Engineer: The target is anti-RNA polymerase sigma 70 factor, with this sequence: MLRNIEKVKAEWGGTLNVIDGWLANRQQLVVLYCKLVGTSTEQQKKQELPSQKEITNFCQTLLDYTSTGHFGIYEQIILQCKLDGEQNLKIAQELYSRITTTTDTALNFNDKYAENATEIALLDFDDDLSELGQKMEERFEREDQLLEVLMLHNTLV

The starting minibinder is: MSEEEKKKERKEKLPLQAEIEELAEELEEEVIEQGGPLRLLQAIRFIKRDKGYFDIETLEEYIEFLQRQLEIYKARR

Modelled complex:
Amino acid sequence: MLRNIEKVKAEWGGTLNVIDGWLANRQQLVVLYCKLVGTSTEQQKKQELPSQKEITNFCQTLLDYTSTGHFGIYEQIILQCKLDGEQNLKIAQELYSRITTTTDTALNFNDKYAENATEIALLDFDDDLSELGQKMEERFEREDQLLEVLMLHNTLV
Amino acid sequence: MSEEEKKKERKEKLPLQAEIEELAEELEEEVIEQGGPLRLLQAIRFIKRDKGYFDIETLEEYIEFLQRQLEIYKARR
């Protein structure tokens, strides 16, 4: 089921364009993760890893997505909740805190793999990709809940 | 864009989203049954979770991905 971002569009104007771009980045990130998982799965039959170019492209998209969320989305929602009242602010701050805990996993993955992963680091790649996927899912869930707080505000106002 | 054009676009996405759900559920069963990697299971879950957000081109890319993976796992049986 589509999350109905259309309810947000009437209130947020230019912020809706940033949210649309951000969710398009999530879409691309998911596509790249799936390609990397598919390539990694095939290479496990032959004990081969994805190309460095594939890994670098994924890592660039991962950083772009996390940066756009942090600088363009989460803080704007929290500022709106602060203006609206203490209850929504508390919920949004907890969601933001949980989202932030997943950022370190993304940064560590990028540091390890983005440019010239060593042969030793690549021994961990399948496990690290699995952990990153779990953290990305946790992040996406909290991000969706944070967007729902924004939508709840629109409904209550 | 007219309201009729918006309705037509939404109608065009529904069969693609339904196909993704069917393929993803079948692939998930194969991956679990054959003991496939957790990262593939996670990718399938992402696709099911977010299928409502994607444009037609992306939905078609996911269908190709799921079909290719399903062929691989069925060939191993």
């Amino acid at each position: 089921m589509l999350r109905n971002i259309e309810k947000v569009k009437a209130e947020w104007g230019g912020t809706l364009n940033v949210i649309d771009g951000w969710l398009a980045n999530r879409q691309q990130l998911v596509v790249l993760y799936c390609k990397l998982v598919g390539t990694s799965t095939e290479q496990q039959k032959k004990q081969e890893l994805p190309s460095q170019k594939e890994i670098t492209n994924f890592c660039q998209t991962l950083l772009d997505y996390t940066s756009t969320g942090h600088f363009g989305i989460y803080e704007q929602i929290i500022l709106q909740c602060k203006l609206d009242g203490e209850q929504n602010l508390k919920i949004a701050q907890e969601l933001y805190s949980r989202i932030t805990t997943t950022t370190d996993t993304a940064l560590n993955f990028n540091d390890k793999y983005a440019e010239n992963a060593t042969e030793i680091a690549l021994l961990d790649f399948d496990d690290d990709l699995s952990e990153l996927g779990q953290k990305m899912e946790e992040r996406f869930e909290r991000e969706d809940q944070l967007l729902e707080v924004l939508m709840l505000h629109n409904t209550l106002v | 864009m007219s309201e009729e054009e918006k309705k037509k676009e939404r109608k065009e996405k529904l069969p693609l989203q339904a196909e993704i759900e069917e393929l993803a559920e079948e692939l998930e069963e194969e991956v679990i049954e054959q003991g496939g990697p957790l990262r593939l299971l996670q990718a399938i879950r992402f696709i099911k979770r977010d299928k409502g957000y994607f444009d037609i081109e992306t939905l078609e890319e996911y269908i190709e991905f799921l079909q290719r993976q399903l062929e691989i796992y069925k060939a191993r049986r």

Analyst: All structures and binding outcomes here are computed estimates, and none has been tested by experiment.

Engineer: The first step is Phe46Leu, in the binder's second helix. How does it fare?

Analyst: It outperforms the start in silico and becomes the parent for further swaps. Leucine keeps the ring's contacts with target Tyr33, Met136, Glu137 and Phe140, giving up Val30 and Gly133. Elsewhere, binder Asp55 gains a hydrogen bond to target Gln27. The smaller side chain may fit this largely hydrophobic patch more comfortably.

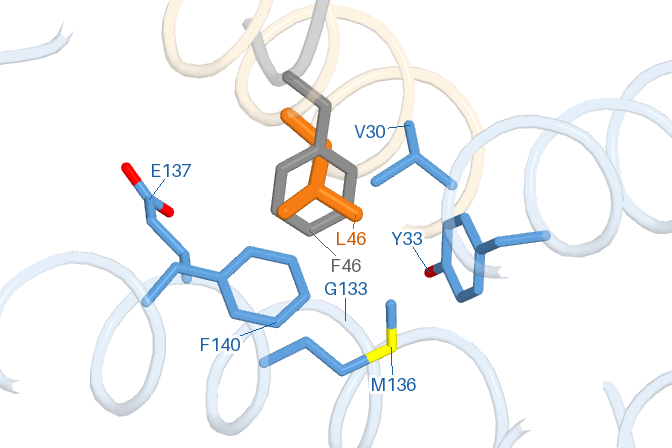
Phe46Leu, with the old side chain gray, the new one orange, and target residues including Tyr33, Met136 and Phe140 blue. The close-ups each come from a single predicted structure, whose polar contacts are dashed; only those that persist from model to model count as bonds in the text.

Engineer: What about Leu46Lys at the same position?

Analyst: Computed binding goes down sharply, so leucine stays. The model no longer places the binder reliably. Lysine probably brings a charge against target Tyr33, Met136 and Phe140, where shedding its water would be costly.

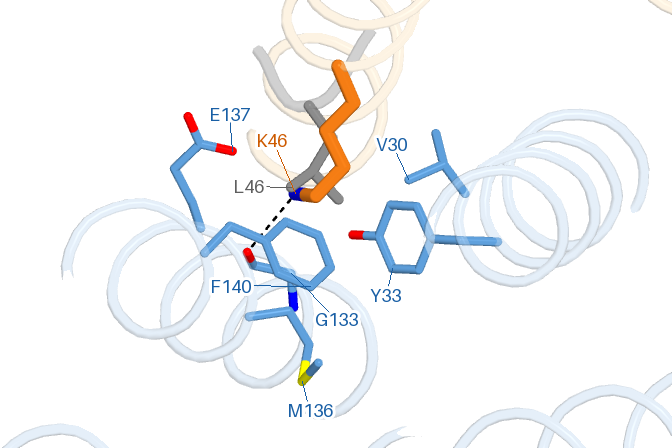
Leu46Lys beside target Tyr33, Met136, Glu137 and Phe140.

Engineer: And Ile47Glu, one residue along the helix?

Analyst: The calculation strongly disfavors it, and the parent stands. Isoleucine rests against target Cys34, whereas the glutamate variant has no dependable bound arrangement. A carboxylate is presumably a poor partner for that nonpolar spot.

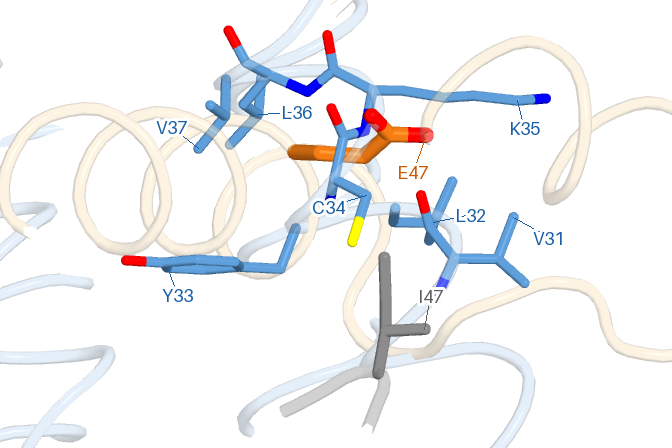
Ile47Glu laid onto the parent's pose, near target Tyr33, Cys34 and Lys35.

Engineer: What does Phe65Ile do in the binder's third helix?

Analyst: It performs about like the parent in silico and is not kept. The side chain trades target Cys34 for target Thr39. Other contacts rearrange: binder Phe54 reaches target Val30, for instance, while hydrogen bonds to target Ser40 and Gln27 disappear. The gains and losses may cancel.

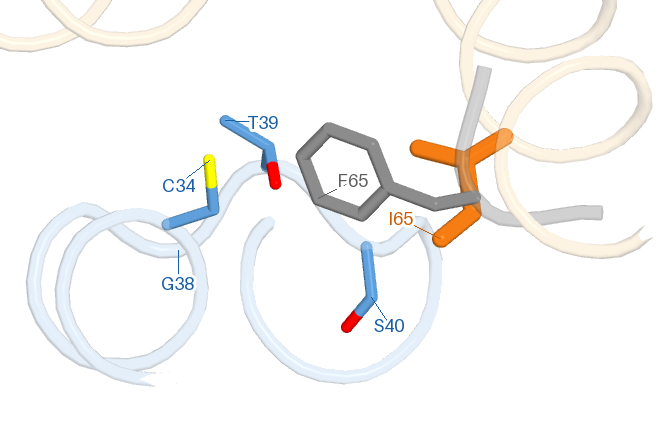
Phe65Ile with target Cys34, Gly38, Thr39 and Ser40.

Engineer: How does Arg39Glu, a charge reversal in the second helix, turn out?

Analyst: Computed binding goes up by a large margin, making this the new parent. Both side chains lie against target Val37, Asp126, Leu129 and Ser130. Glutamate loses arginine's hydrogen bonds to target Ser40 and Ser130, and replaces a salt bridge to Asp126 with a pairing of like charges. Binder Arg45 gains a contact with target Glu137, but the contacts do not explain so large an improvement.

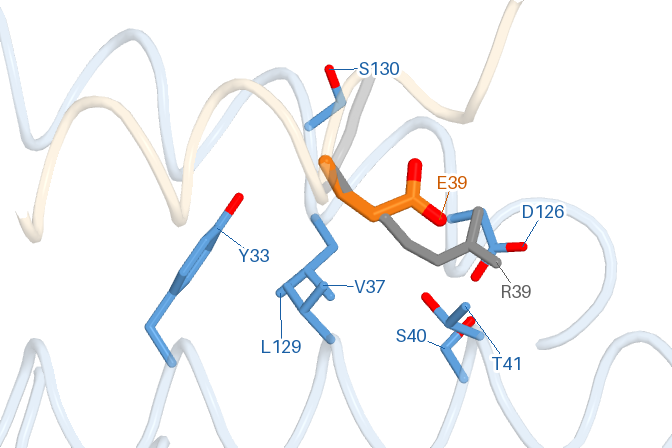
Arg39Glu among target Val37, Ser40, Asp126, Leu129 and Ser130.

Engineer: What happens with Asp55Ile, in the loop between the second and third helices?

Analyst: It falls far short of the parent in silico and is dropped. Aspartate only grazes target Gln27, and isoleucine finds no lasting partner. Farther off, binder Gln42 loses hydrogen bonds to target Glu137 and the Gly133 backbone, gaining one to the Gln134 backbone. Aspartate often stabilizes turns and helix starts, so the damage may be indirect, through the loop's shape.

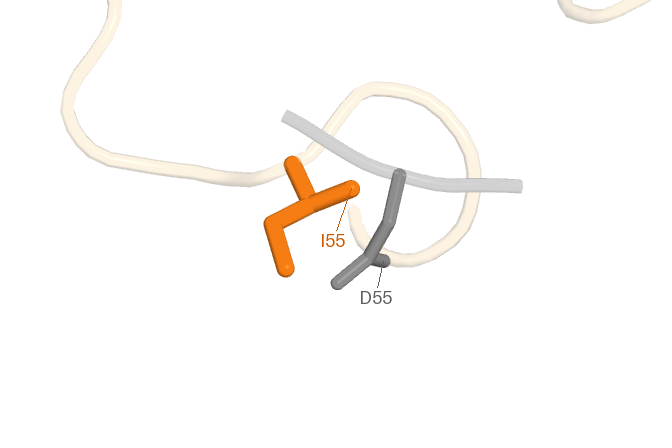
Asp55Ile with the parent laid onto the new pose and no target residue near enough to draw.

Engineer: And Ala43Asp, back in the second helix?

Analyst: By the model, that variant is far less likely to bind, so alanine remains. Its methyl group nestles against target Tyr33 and Val37, and with aspartate no convincing complex emerges. The site probably has little tolerance for added bulk, charge or both.

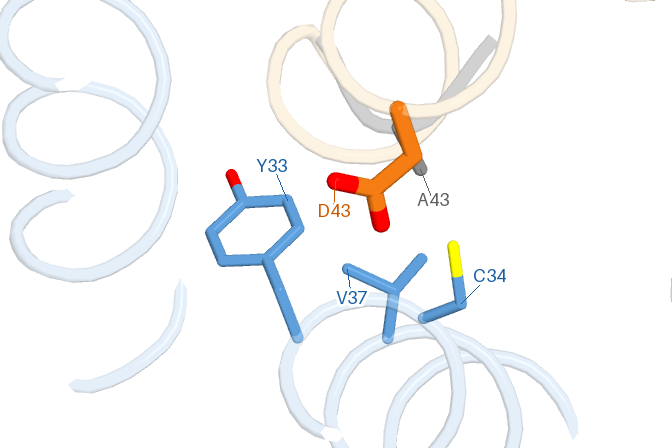
Ala43Asp superimposed on the parent's pose, beside target Tyr33, Cys34 and Val37.

Engineer: How does Leu46Pro compare with the parent?

Analyst: It underperforms badly in silico and is set aside. Proline touches target Val30 and Phe140 but loses Tyr33, Met136 and Glu137. The binder shifts, and its Gln42 loses the hydrogen bonds to target Gly133 and Glu137. Lacking a backbone amide hydrogen, proline likely distorts the helix as well as covering less of the patch.

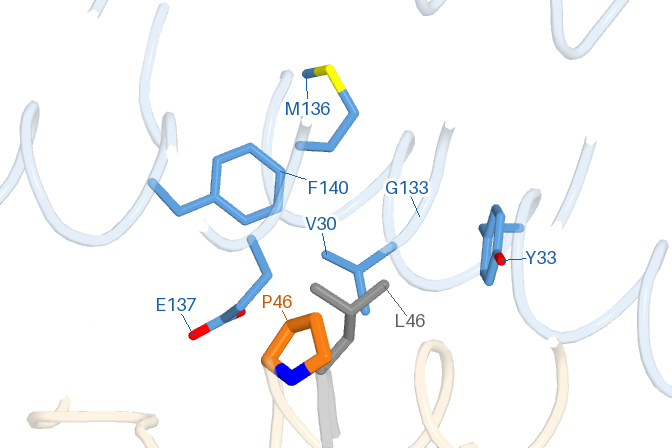
Leu46Pro with target Val30, Tyr33, Met136 and Phe140.

Engineer: What about Leu46Asn?

Analyst: It is heavily disfavored by the calculation, and leucine is retained. The packing against target Tyr33, Met136 and Phe140 gives way to an uncertain placement of the whole binder. Asparagine is close to leucine in size but polar, which suggests that this position needs hydrophobic character as well as fit.

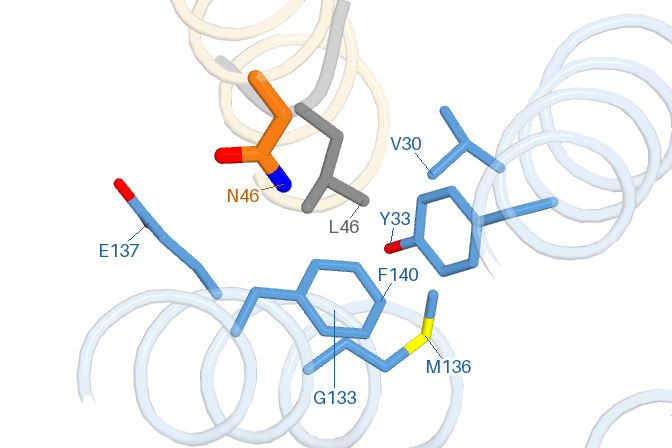
Leu46Asn laid onto the parent's pose, facing target Tyr33, Met136 and Phe140.

Engineer: What comes of Gln42Lys, a turn earlier in that helix?

Analyst: Computed binding goes down, so glutamine stays. Both residues contact target Tyr33, Gly133 and Gln134, but lysine exchanges the hydrogen bonds to Glu137 and the Gly133 backbone for one to Gln134. It forms no salt bridge with Glu137, so the amide's geometry seems more useful here than a positive charge.

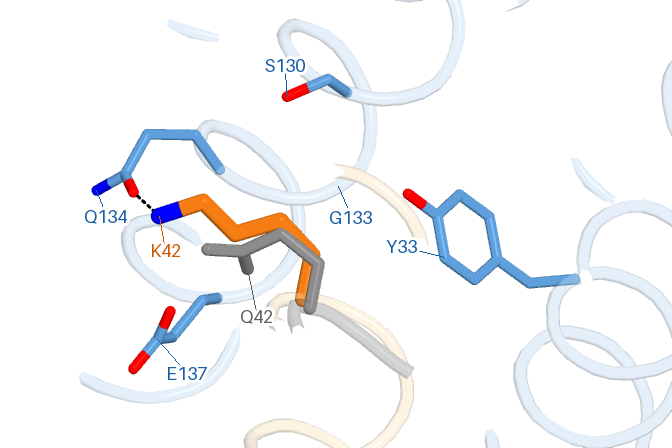
Gln42Lys near target Tyr33, Gly133, Gln134 and Glu137.

Engineer: And Gln69His, in the third helix?

Analyst: The calculation has no real preference, and the parent is unchanged. Glutamine only brushes target Gly38, Thr41 and Glu42. Histidine settles against the latter two and hydrogen bonds to Thr41. Such polar contacts may merely replace those made with water.

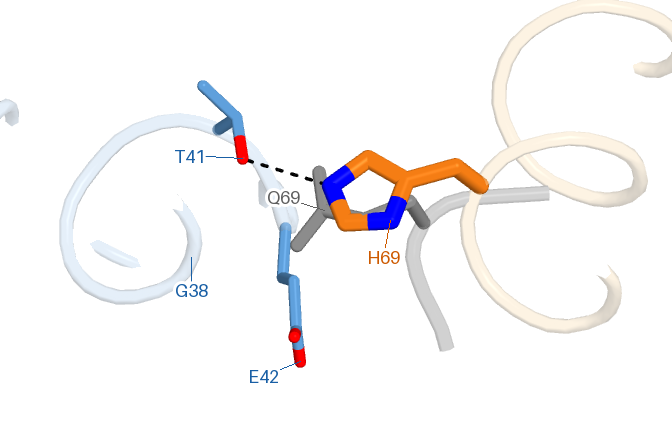
Gln69His with target Gly38, Thr41 and Glu42.

Engineer: How does Tyr62Met do, earlier in the same helix?

Analyst: It is more likely to bind, by the model, and is carried forward. Tyrosine lies against target Val30 and Val31, while methionine contacts Val31 and Cys34, and binder Phe54 picks up Val30. A flexible nonpolar chain may follow this surface better and leave room for the neighboring ring.

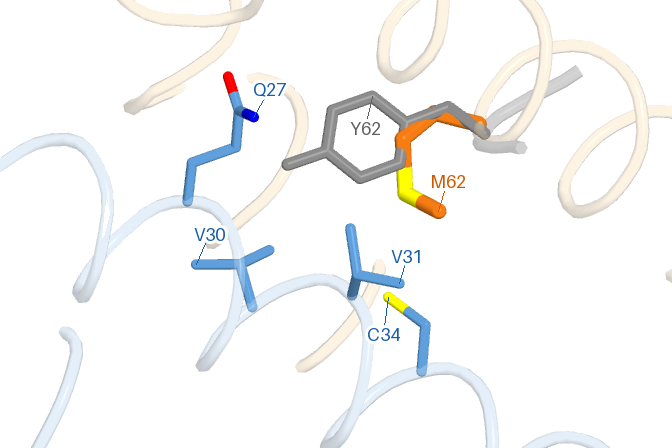
Tyr62Met alongside target Gln27, Val30, Val31 and Cys34.

Engineer: What about Arg76Pro, near the binder's C terminus?

Analyst: Computed binding holds about level, and the swap is not adopted. Arginine's hydrogen bond to target Gln44 goes, and proline makes no persistent contact. That bond appears dispensable, and a proline so near the end probably has little helix to disrupt.

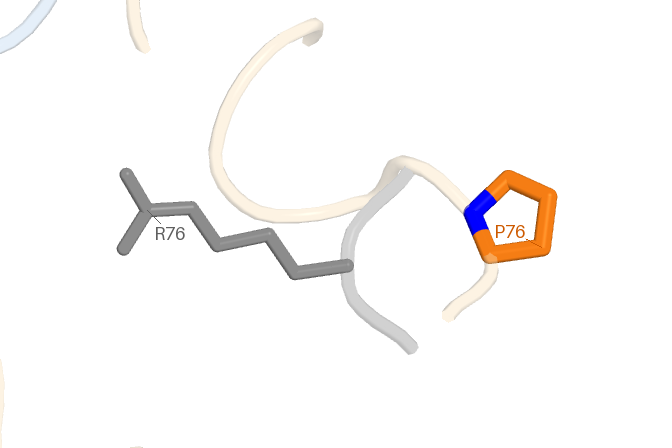
Arg76Pro with the parent laid onto the new pose and no target residue within drawing range.

Engineer: What does Phe65Ile do on the current parent?

Analyst: This time it underperforms in silico, so phenylalanine stays. The ring's contact with target Cys34 is lost again, but now isolatine has no stable contact to replace it. The parent has acquired Glu39 and Met62 since the earlier, neutral step, so the cost of this swap seems to depend on its surroundings.

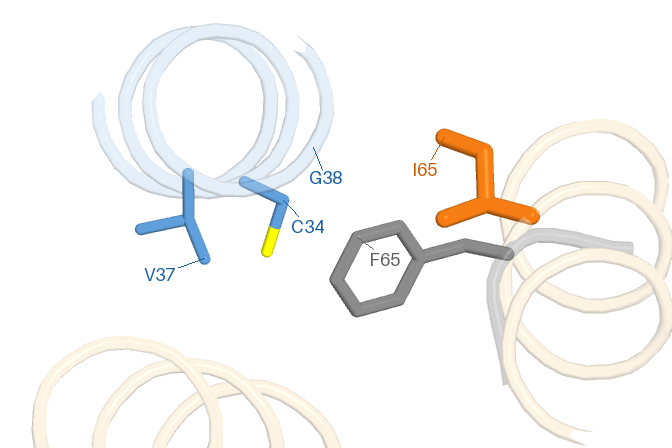
Phe65Ile with target Cys34, Val37 and Gly38.

Engineer: And Glu61Arg, a charge reversal in the third helix?

Analyst: The model rates it less likely to bind, and it is discarded. Glutamate forms a salt bridge with target Lys35, while arginine holds on to nothing on the target. Losing that pairing without a substitute plausibly accounts for the decline.

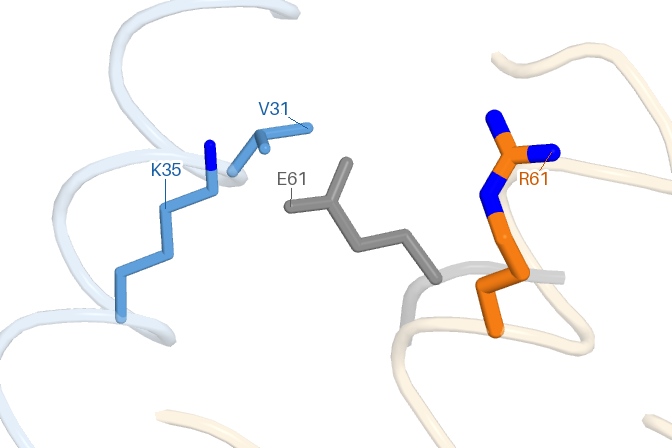
Glu61Arg near target Val31 and Lys35.

Engineer: How does Ile47Phe fare in the second helix?

Analyst: It is disfavored by the calculation, leaving isoleucine in place. Phenylalanine keeps target Cys34 and adds Val30, and binder Arg49 gains a hydrogen bond to the backbone of target Phe140. Those added contacts do not explain the result, though the ring may crowd a space that suits isoleucine.

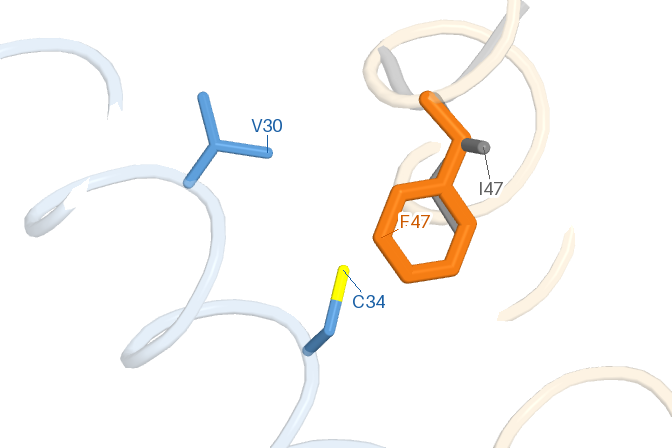
Ile47Phe beside target Val30 and Cys34.

Engineer: What happens with Glu61Phe?

Analyst: It roughly ties with the parent in silico, so glutamate remains. The salt bridge gives way to packing against target Val31 and Lys35, and binder Met62 also reaches target Val30. Nonpolar contact may make up for the lost charge pair, a compensation that arginine lacks.

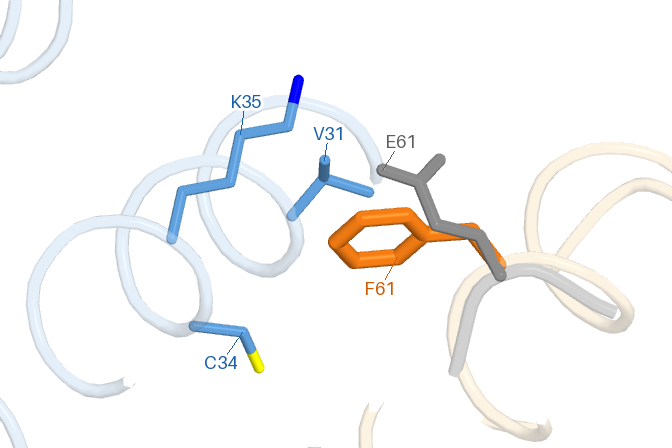
Glu61Phe with target Val31, Cys34 and Lys35.

Engineer: And Asp50Gln, in the second helix?

Analyst: Computed binding is essentially unchanged, and the parent is kept. Aspartate forms a salt bridge with target Arg26 but sits near the like charge of target Asp144. Glutamine hydrogen bonds to Arg26 and touches Phe140. Meanwhile, binder Arg49 gains a salt bridge to target Glu137 and loses packing against Phe140 and Glu141. Removing an attraction and a repulsion together may leave the balance even.

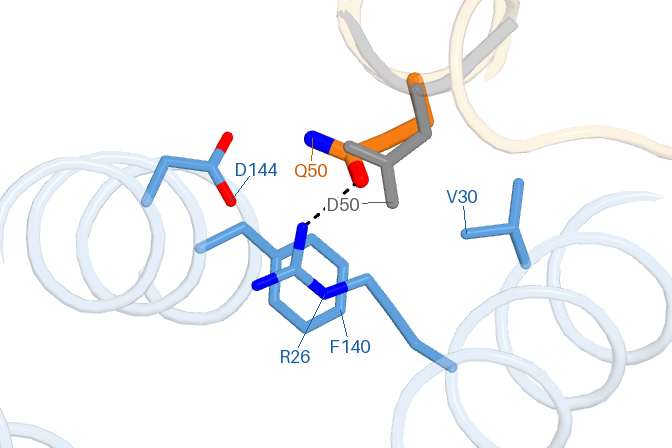
Asp50Gln among target Arg26, Val30, Phe140 and Asp144.

Engineer: Which design ranks highest overall?

Analyst: The one carrying Phe46Leu, Arg39Glu and Tyr62Met. It far outperforms the start in silico, with a confidently predicted interface. Its sequence is: MSEEEKKKERKEKLPLQAEIEELAEELEEEVIEQGGPLELLQAIRLIKRDKGYFDIETLEEMIEFLQRQLEIYKARR

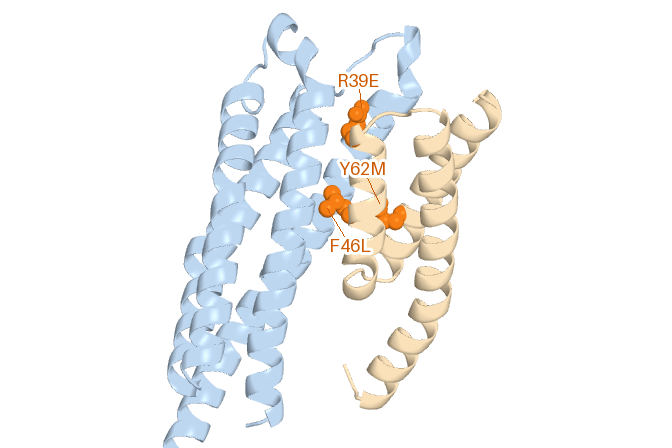
The whole final complex, with the target pale blue, the binder pale orange, and the side chains changed by Arg39Glu, Phe46Leu and Tyr62Met as orange spheres.

Engineer: So what does this target want from a binder?

Analyst: The predictions favor a nonpolar center on the binder's second helix: Leu46 against target Tyr33, Met136 and Phe140, a small Ala43 against Tyr33 and Val37, and Ile47 against Cys34. Aliphatic side chains rank above phenylalanine at both 46 and 47. From the third helix, the favored residues are a flexible Met62 over target Val31 and Cys34 and, in this background, an aromatic Phe65 on Cys34.

Around that center, the calculation prefers glutamine to lysine at binder position 42, and aspartate to isoleucine at loop position 55. It strongly prefers glutamate to arginine at 39, despite nearby target Asp126. Binder position 61 can meet target Lys35 through either a salt bridge or packing, while the swaps at 50, 69 and 76 make little difference.

The predictions argue most strongly against charge at binder positions 43, 46 and 47, asparagine or proline at 46, and isoleucine at 55. Arginine at 61, opposite the target's lysine, is also disfavored.